# Remodelling an antibody interface against an EthD domain protein

The starting design was an antibody Fv directed at an EthD domain-containing protein from an Acidobacteriota bacterium. All structures and binding outcomes here were predicted from modelled interfaces, and none was measured.

Target: MCYNHEKNNGGNIMYVIRNVFKCKPGKAKAAIDKFKAAHALMSDMNLGERILVDEVASFWTVVVEVTVDDLAAFGQAMQDRGSREDVQSAMSGYMDLVDSGYREVFRVA

Starting design: VH: QVQLVQSGAEVKKPGSSVKVSCKASGGIERDDAISWVRQAPGQGLEWMGRIDLILYLTNYAQKFQGRVTITADKSTSTAYMELSSLRSEDTAVYYCARDFWDFFIFFFLYYMDVWGQGTAVTVSS VL: DIQMTQSPSSLSASVGDRVTITCRASQSRNNHLSWYQQKPGKAPKLLIYAATNLQSGVPSRFSGSGSGTDFTLTITSLQPEDFATYYCQQDFSYSTTFGQGTKVEIK

Folding the sequences together gives this model.
């Protein structure tokens, strides 16, 4: 039950949510480990996430991308999961690894 | 850089509604959410609710659930807070604040780094 | 609902003093705690986010510590401009609650 809506990925408008993390020098691996641990706790959502790192870009950049078809339903589902104590524990301390970040949302053309 | 500009003071009768606007100037580069906080005379800060300007996800404090509606217009970077069924104890200064978040898509860390100037709302007969 | 209790409710101090304000949550907040300063007639100003991170432009005499249920704001050398009311704020589980405030007055 990835979303609270009965939609499919074929033929509908799709969005890519990119969460960009500018990690502290040398801390990208540790940040990735935390993101993976938290995602594992929410595997029932079938997020299909991709974790990207800088190849030719600002150093220590980690991007977590997901593709969704309903932004509001996805946001609500993530808020419900993010409230869980085990998920919050897995993410504990991630702010010490990251200097800054931002979110971008793209519509698939 | 980002500034939040709120609508002007209002005087209202009990039982009526008030709608306060909060415009974020400068194109809100990092403004992913707007919170509303009120402060009655001589009292502390009281969080009312928040709207995510990207996802339009809303959260309301339990005390205000059913009386408060927070909306946003992404094209103008303006958030609105409407409080209905006003009582004299709703007399307060109402602030909007940018909930700046340094977040992973699953966990929102909220802290209010930019605040509006406040809107005084007086509820009296 | 999460209750946030600040101690003390008020204190008197002299310029140069070390001031410590505590905030206790009724349930664990991990590091989801922020500190704000408010002067009369003004909007609050963010000092500390995520329990320990100093907001840009905030003097280094301010620091935050703690996690879980017990958090502390410390001012290591009180200055005249620091006489204000201080609030803690939790944001765990996408809801927000302020403490009742701590008024720091000149002695």
């Amino acid at each position: 039950m990835c979303y609270n809506h009965e939609k499919n990925n074929g033929g509908n408008i799709m969005y890519v949510i990119r969460n960009v993390f500018k990690c502290k020098p040398g801390k990208a691996k540790a940040a990735i480990d935390k993101f993976k641990a938290a995602h594992a706790l929410m595997s029932d959502m079938n997020l299909g996430e991709r974790i990207l790192v800088d190849e030719v870009a600002s150093f220590w950049t980690v991007v977590v991308e997901v593709t969704v078809d309903d932004l509001a339903a996805f946001g609500q589902a993530m808020q419900d999961r993010g409230s869980r104590e085990d998920v919050q524990s897995a993410m504990s301390g991630y702010m010490d690894l990251v200097d800054s970040g931002y979110r971008e949302v793209f519509r698939v053309a | 850089q980002v500034q939040l500009v709120q609508s002007g003071a209002e005087v209202k009768k009990p039982g009526s509604s008030v709608k306060v606007s909060c415009k974020a100037s400068g194109g809100i580069e990092r403004d992913d959410a707007i919170s509303w906080v009120r402060q009655a005379p001589g009292q502390g800060l009281e969080w009312m609710g928040r709207i995510d300007l990207i996802l339009y996800l809303t959260n309301y404090a339990q005390k205000f659930q059913g009386r408060v509606t927070i909306t946003a217009d992404k094209s103008t970077s303006t958030a609105y807070m409407e409080l209905s069924s006003l009582r004299s104890e709703d007399t307060a200064v109402y602030y909007c604040a940018r909930d700046f978040w340094d977040f992973f898509i699953f966990f929102f860390l909220y802290y209010m780094d930019v605040w509006g100037q406040g809107t005084a709302v007086t509820v009296s007969s | 609902d999460i209750q946030m209790t600040q101690s003390p409710s008020s204190l008197s101090a002299s310029v140069g003093d070390r001031v410590t304000i505590t905030c206790r949550a009724s349930q664990s907040r991990n590091n989801h705690l922020s500190w704000y300063q408010q002067k009369p007639g003004k909007a609050p100003k963010l000092l500390i986010y995520a329990a320990t991170n100093l907001q840009s432009g905030v003097p280094s005499r301010f620091s935050g510590s703690g996690s879980g249920t017990d958090f502390t704001l410390t001012i290591t050398s009180l200055q005249p401009e620091d006489f204000a009311t201080y609030y803690c704020q939790q944001d765990f589980s996408y809801s927000t609650t302020f403490g009742q405030g701590t008024k720091v007055e000149i002695k």

Numbering runs sequentially along each chain, and residues labelled VH or VL belong to the antibody.

The hydrophobic CDR-H3 loop set VH Phe104, Phe106, Phe107 and Leu109 against a target surface that included Phe21, Met42, Met78, Met91 and Met95. In CDR-H2, VH Asp52 formed a salt bridge with target Arg103, while VH Leu55, Leu57 and Asn59 followed the helical stretch from target Leu71 to Gln79. VL Asn30 and His32 hydrogen-bonded to target Gln88. Each candidate was compared with its parent, the best design up to that point.

## VH leucine 55 to lysine, aspartate 102 to proline and phenylalanine 106 to valine

These changes were predicted to be deleterious. The complex could not be modelled reliably, so the new contacts were unknown. VH Leu55 had rested against target Leu71, and VH Phe106 against His39, Met42 and Met78. Adding charge to one hydrophobic contact while shrinking another may have been costly, as may constraining CDR-H3 with proline.

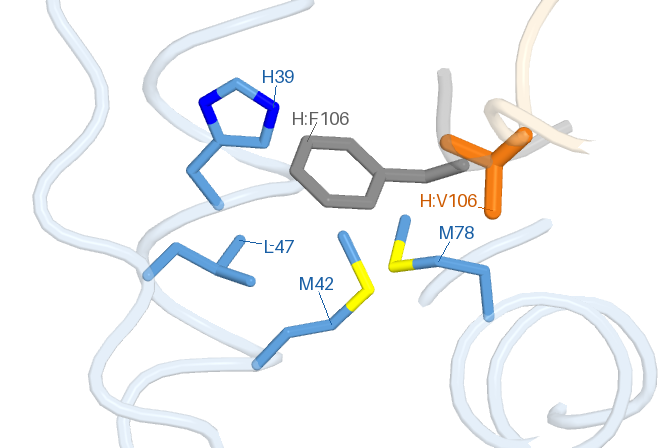
VH phenylalanine 106 to valine is shown with target His39, Met42 and Met78, with the old side chain gray, the new one orange and target residues blue. These views use one predicted model apiece and draw its polar contacts as dashes; a bond that most other predictions lack is treated as absent in the text.

## VH arginine 30 to aspartate, isoleucine 54 to glutamate and phenylalanine 108 to aspartate

This candidate was expected to reduce affinity, and its placement was uncertain. VH Arg30 had contacted target Tyr102 and VH Ile54 had contacted Arg103, whereas VH Phe108 had no consistent partner. The added carboxylates may have been difficult to accommodate around a largely greasy interface.

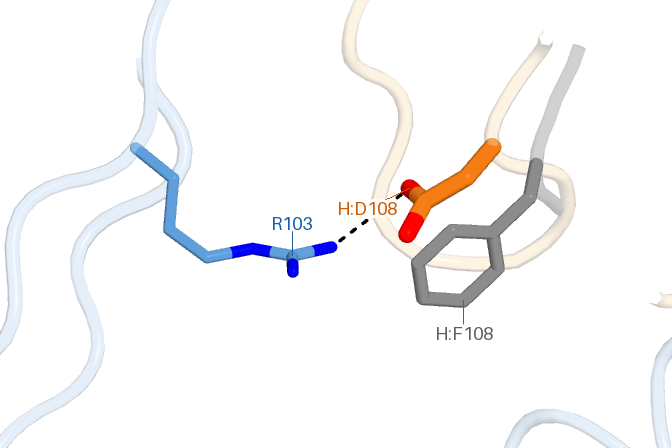
VH phenylalanine 108 to aspartate is shown with target Arg103.

## VH aspartate 102 to asparagine and VL phenylalanine 92 to methionine

The pair was predicted to be neutral, and the parent was retained. VH residue 102 exchanged a marginal contact with target Tyr94 for one with Gly101. In CDR-L3, methionine lay against target Gln88 as phenylalanine had, although VL Asn30 lost its backbone partner there. Neither original side chain appeared essential.

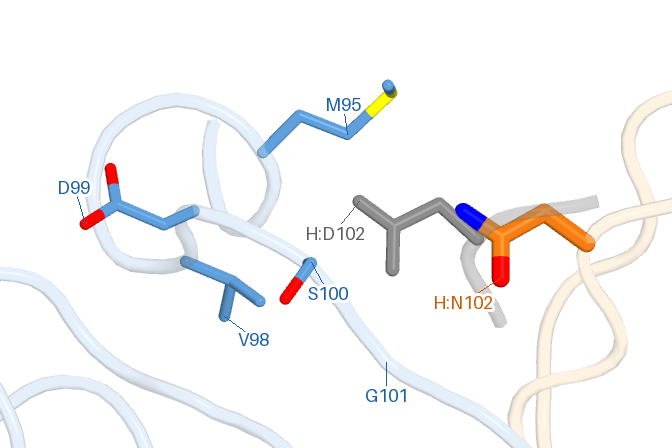
VH aspartate 102 to asparagine is shown with target Met95 and Val98 through Gly101.

## VH phenylalanine 104 to methionine and VL phenylalanine 92 to threonine

The modelled interaction stayed about as strong, so neither change was kept. VH Phe104 had reached target Phe21, Phe35, His39 and Met91, but methionine only grazed Asn19 and Arg103. VL Thr92 left target Gln88. New contacts may have compensated: VH Phe103 met target Phe21, and VL Ser93 hydrogen-bonded to Gln79.

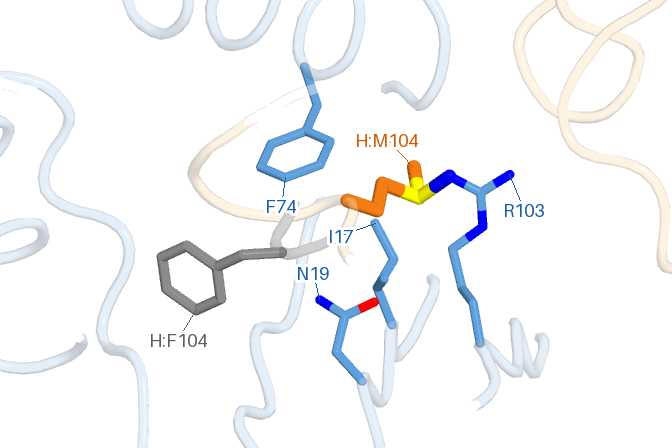
VH phenylalanine 104 to methionine is shown near target Asn19 and Arg103, with the old binder overlaid on the new pose.

## VH aspartate 52 to tryptophan, VH phenylalanine 107 to tyrosine and VL serine 93 to aspartate

The modelled interaction became weaker, and no dependable binding geometry emerged. Tryptophan could not reproduce the salt bridge to target Arg103, and tyrosine added a hydroxyl to a ring that had rested on Met91. VL Ser93 had only brushed target Ser83. Any of the changes could have contributed.

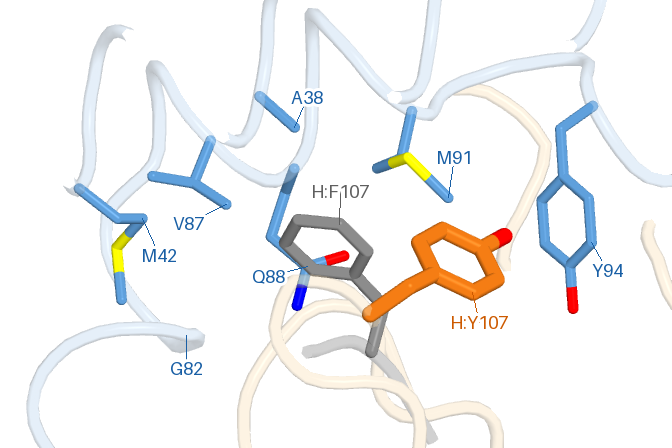
VH phenylalanine 107 to tyrosine is shown with target Val87, Met91 and Tyr94.

## VH aspartate 102 to lysine, VH leucine 109 to proline and VL asparagine 30 to phenylalanine

Expected affinity was essentially unchanged, and the parent stayed. In CDR-L1, VL Phe30 traded a hydrogen bond to the target Gln88 backbone for packing against Ser89 and Ser92. VH Pro109 largely withdrew from target Met95, and VH Lys102 found no lasting partner. A gain and a loss may have cancelled.

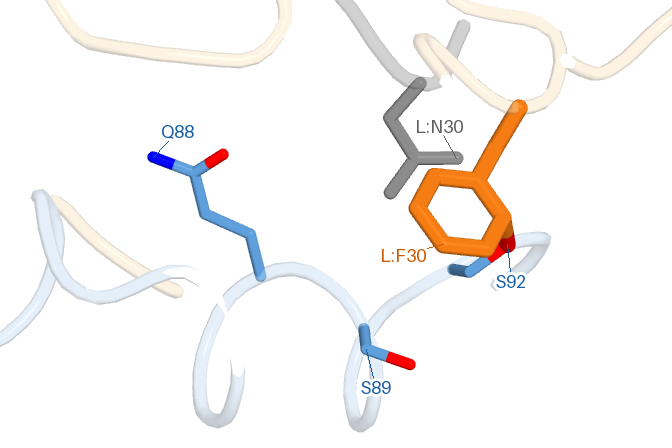
VL asparagine 30 to phenylalanine is shown with target Gln88, Ser89 and Ser92.

## VH leucine 55 to phenylalanine and VL threonine 52 to lysine

These changes were expected to enhance affinity, and the candidate became the parent. VH Phe55 kept the contact with target Leu71 and extended to Phe74 and Gly75, where glycine's lack of a side chain plausibly left room for a ring. In CDR-L2, VL Lys52 formed a salt bridge with target Asp96, where threonine had made no stable contact. Either or both could have supplied the benefit.

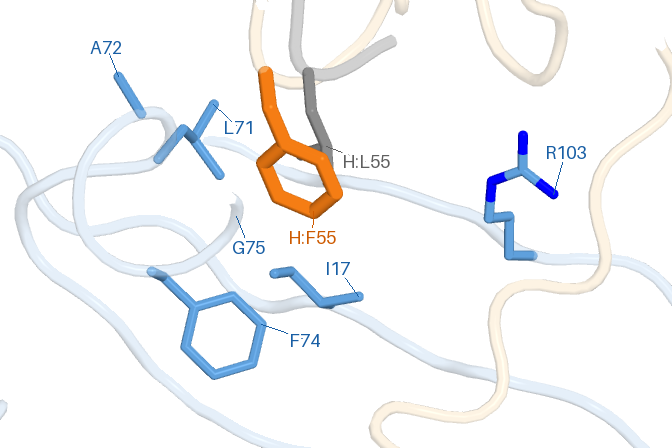
VH leucine 55 to phenylalanine is shown with target Leu71, Phe74 and Gly75.

## VH isoleucine 54 to leucine, VL asparagine 30 to phenylalanine and VL asparagine 31 to glutamate

The modelled interaction grew stronger, and all three changes were carried forward. VL Asn30 had only skimmed target Gln88 in this parent, but phenylalanine covered Glu85, Gln88 and Ser89. VL Glu31 brought an idle position into hydrogen bonding with target Ser92 and the Gly93 backbone. VH Leu54 kept target Val105 but released Arg103. The broader CDR-L1 footprint was a likely explanation, although Phe30 had earlier appeared in a neutral combination.

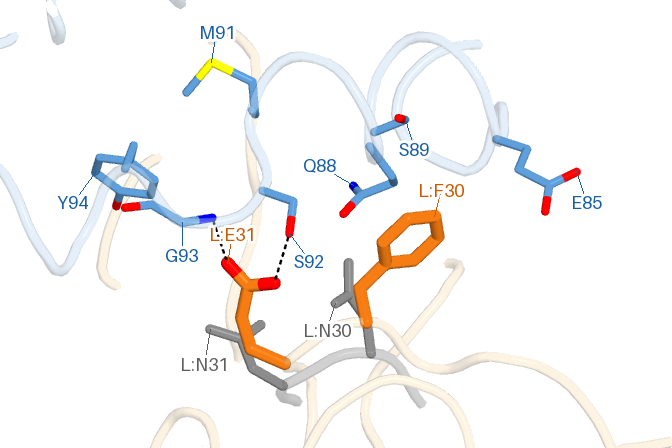
VL asparagine 30 to phenylalanine and asparagine 31 to glutamate are shown with target Glu85, Gln88, Ser89, Ser92 and Gly93.

## VH phenylalanine 55 to tyrosine, VH leucine 57 to isoleucine and VL phenylalanine 30 to glycine

This combination was predicted to be deleterious. Both VH replacements preserved their predecessors' contacts along the target helix. VL Gly30, however, gave up target Glu85, Gln88 and Ser89, and neighbouring VL Glu31 no longer lay against Ser92. Removal of the ring was the most visible cause, though it was not tested alone.

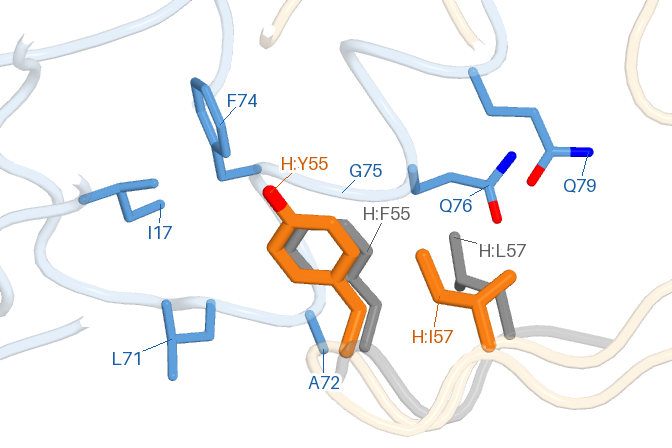
VH phenylalanine 55 to tyrosine and leucine 57 to isoleucine are shown with target Leu71, Phe74, Gly75 and Gln76.

## VL histidine 32 to tyrosine and phenylalanine 92 to asparagine

The pair was predicted to be beneficial and defined the next parent. VL His32 had hydrogen-bonded to target Gln88; the longer tyrosine still lay against it and bonded to the backbone at Gln88 and Ser92. VL Asn92 made only light contact where phenylalanine had covered Gln88. VL Arg29 also gained a hydrogen bond to Gln88. This polar network may have outweighed losses elsewhere, including the contact between VH Phe107 and target Met91.

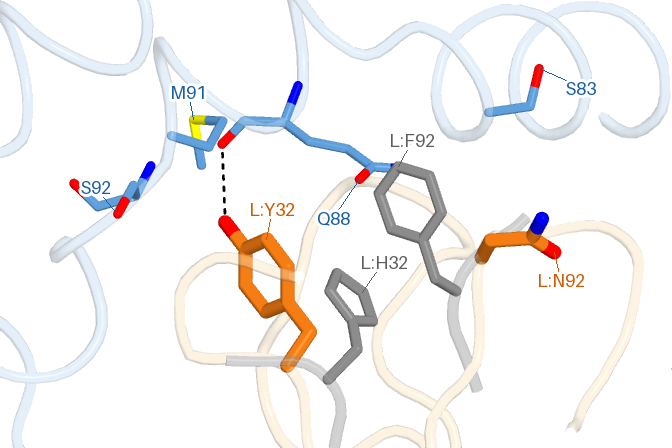
VL histidine 32 to tyrosine and phenylalanine 92 to asparagine are shown with target Ser83, Gln88 and Ser92.

## VH tyrosine 56 to phenylalanine and phenylalanine 103 to tryptophan

The predicted effect was neutral, leaving the parent in place. VH residue 56 had no regular partner in either form. VH Phe103 had lain across target Val98, Ser100 and Gly101, whereas Trp103 made a backbone hydrogen bond to Arg103, apparently an even exchange.

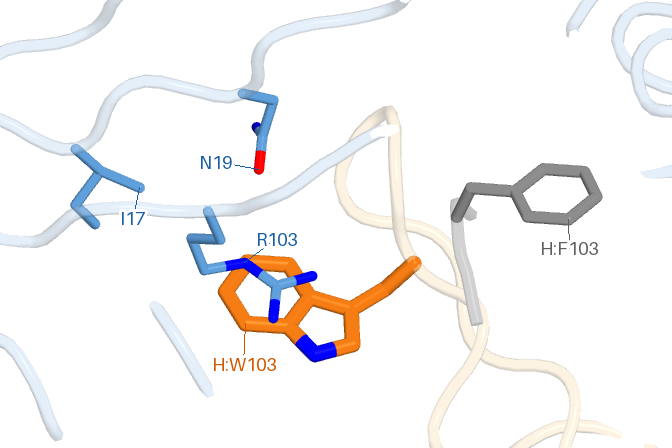
VH phenylalanine 103 to tryptophan is shown near target Ile17, Asn19 and Arg103, with the old binder overlaid on the new pose.

## VH phenylalanine 106 to glutamine and VL serine 93 to lysine

These changes were expected to reduce affinity. In this parent, VH Phe106 sat among target Ala38, Met78, Val87 and Met91, but glutamine scarcely reached Met78. A polar amide probably suited that hydrophobic pocket poorly. VL Lys93 retained its own backbone bond to target Gln79 but lost serine's bond to the Gln79 backbone.

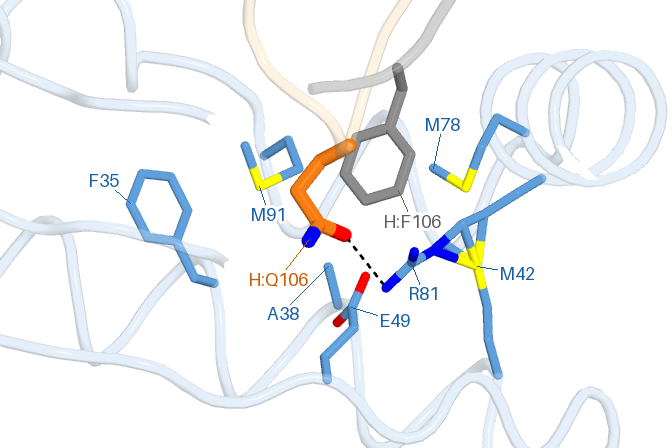
VH phenylalanine 106 to glutamine is shown with target Ala38, Met78 and Met91.

## VH aspartate 102 to lysine, VL tyrosine 32 to histidine and VL asparagine 92 to tyrosine

The modelled interaction weakened. VH residue 102 remained unengaged. VL His32 hydrogen-bonded to target Gln88 but lacked tyrosine's backbone bonds, and VL Phe30 lost target Ser92. VL Tyr92 gained packing against Ser83 and Gln88 and a bond to the Ser83 backbone, evidently without compensating. The result supported the parent's pairing of VL Tyr32 and Asn92.

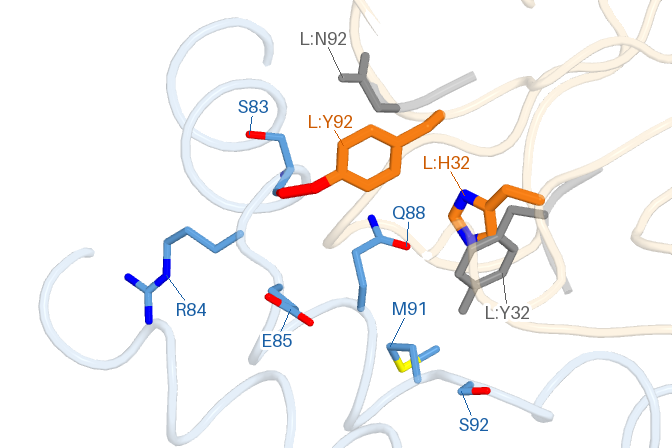
VL asparagine 92 to tyrosine and tyrosine 32 to histidine are shown with target Ser83, Gln88 and Ser92.

## VH threonine 58 to tryptophan, asparagine 59 to histidine and phenylalanine 108 to histidine

The candidate was predicted to be deleterious. VH residue 58 stayed out of the interface, and VH His59 preserved the hydrogen bond to target Gln79. VH Phe108 had by now settled against target Gly82, Gln88 and Met91, whereas the more polar histidine only brushed Met78. VH Leu109 also lost target Met95, suggesting that CDR-H3 was less well seated.

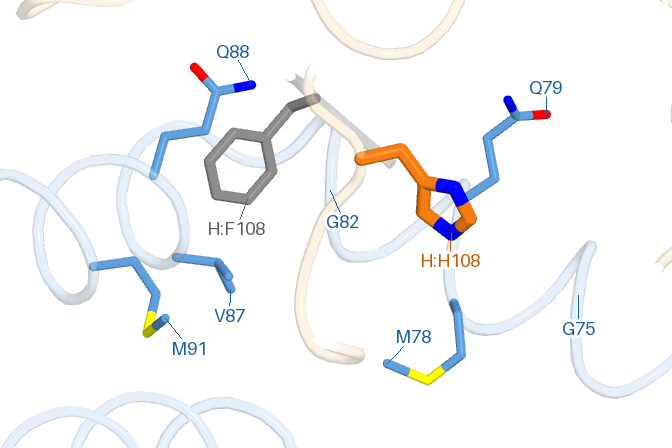
VH phenylalanine 108 to histidine is shown with target Met78, Gly82, Gln88 and Met91.

## The resulting design and the target's preferences

The best design carried VH Leu54 and Phe55 with VL Phe30, Glu31, Tyr32, Lys52 and Asn92. Its interface was modelled with confidence, and its predicted binding was far stronger than that of the starting design.

Final design: VH: QVQLVQSGAEVKKPGSSVKVSCKASGGIERDDAISWVRQAPGQGLEWMGRIDLLFYLTNYAQKFQGRVTITADKSTSTAYMELSSLRSEDTAVYYCARDFWDFFIFFFLYYMDVWGQGTAVTVSS VL: DIQMTQSPSSLSASVGDRVTITCRASQSRFEYLSWYQQKPGKAPKLLIYAAKNLQSGVPSRFSGSGSGTDFTLTITSLQPEDFATYYCQQDNSYSTTFGQGTKVEIK

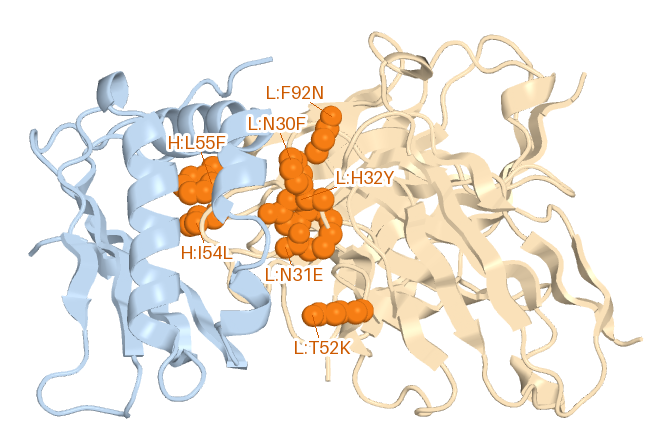
The final complex is shown with the target pale blue, the antibody pale orange and the changed side chains as orange spheres.

The predictions favored a hydrophobic centre, with phenylalanines at VH 106 and 108 around target Met91, leucine at VH 109 against Met95, and phenylalanine at VH 55 beside Leu71, Phe74 and Gly75. Around it they favored aromatic and polar partners: VL Phe30, Glu31 and Tyr32 along target Glu85 to Gly93, VL Lys52 opposite Asp96, and hydrogen bonds from VH Asn59 and VL Ser93 to Gln79. VH 102 and VL 92 accepted several side chains.

Combinations that put smaller or more polar residues at VH 106 or 108, lysine at VH 55 or glycine at VL 30, or that removed the VH Asp52 carboxylate, were disfavored. Because changes always came in groups, these preferences remained inferences about individual positions.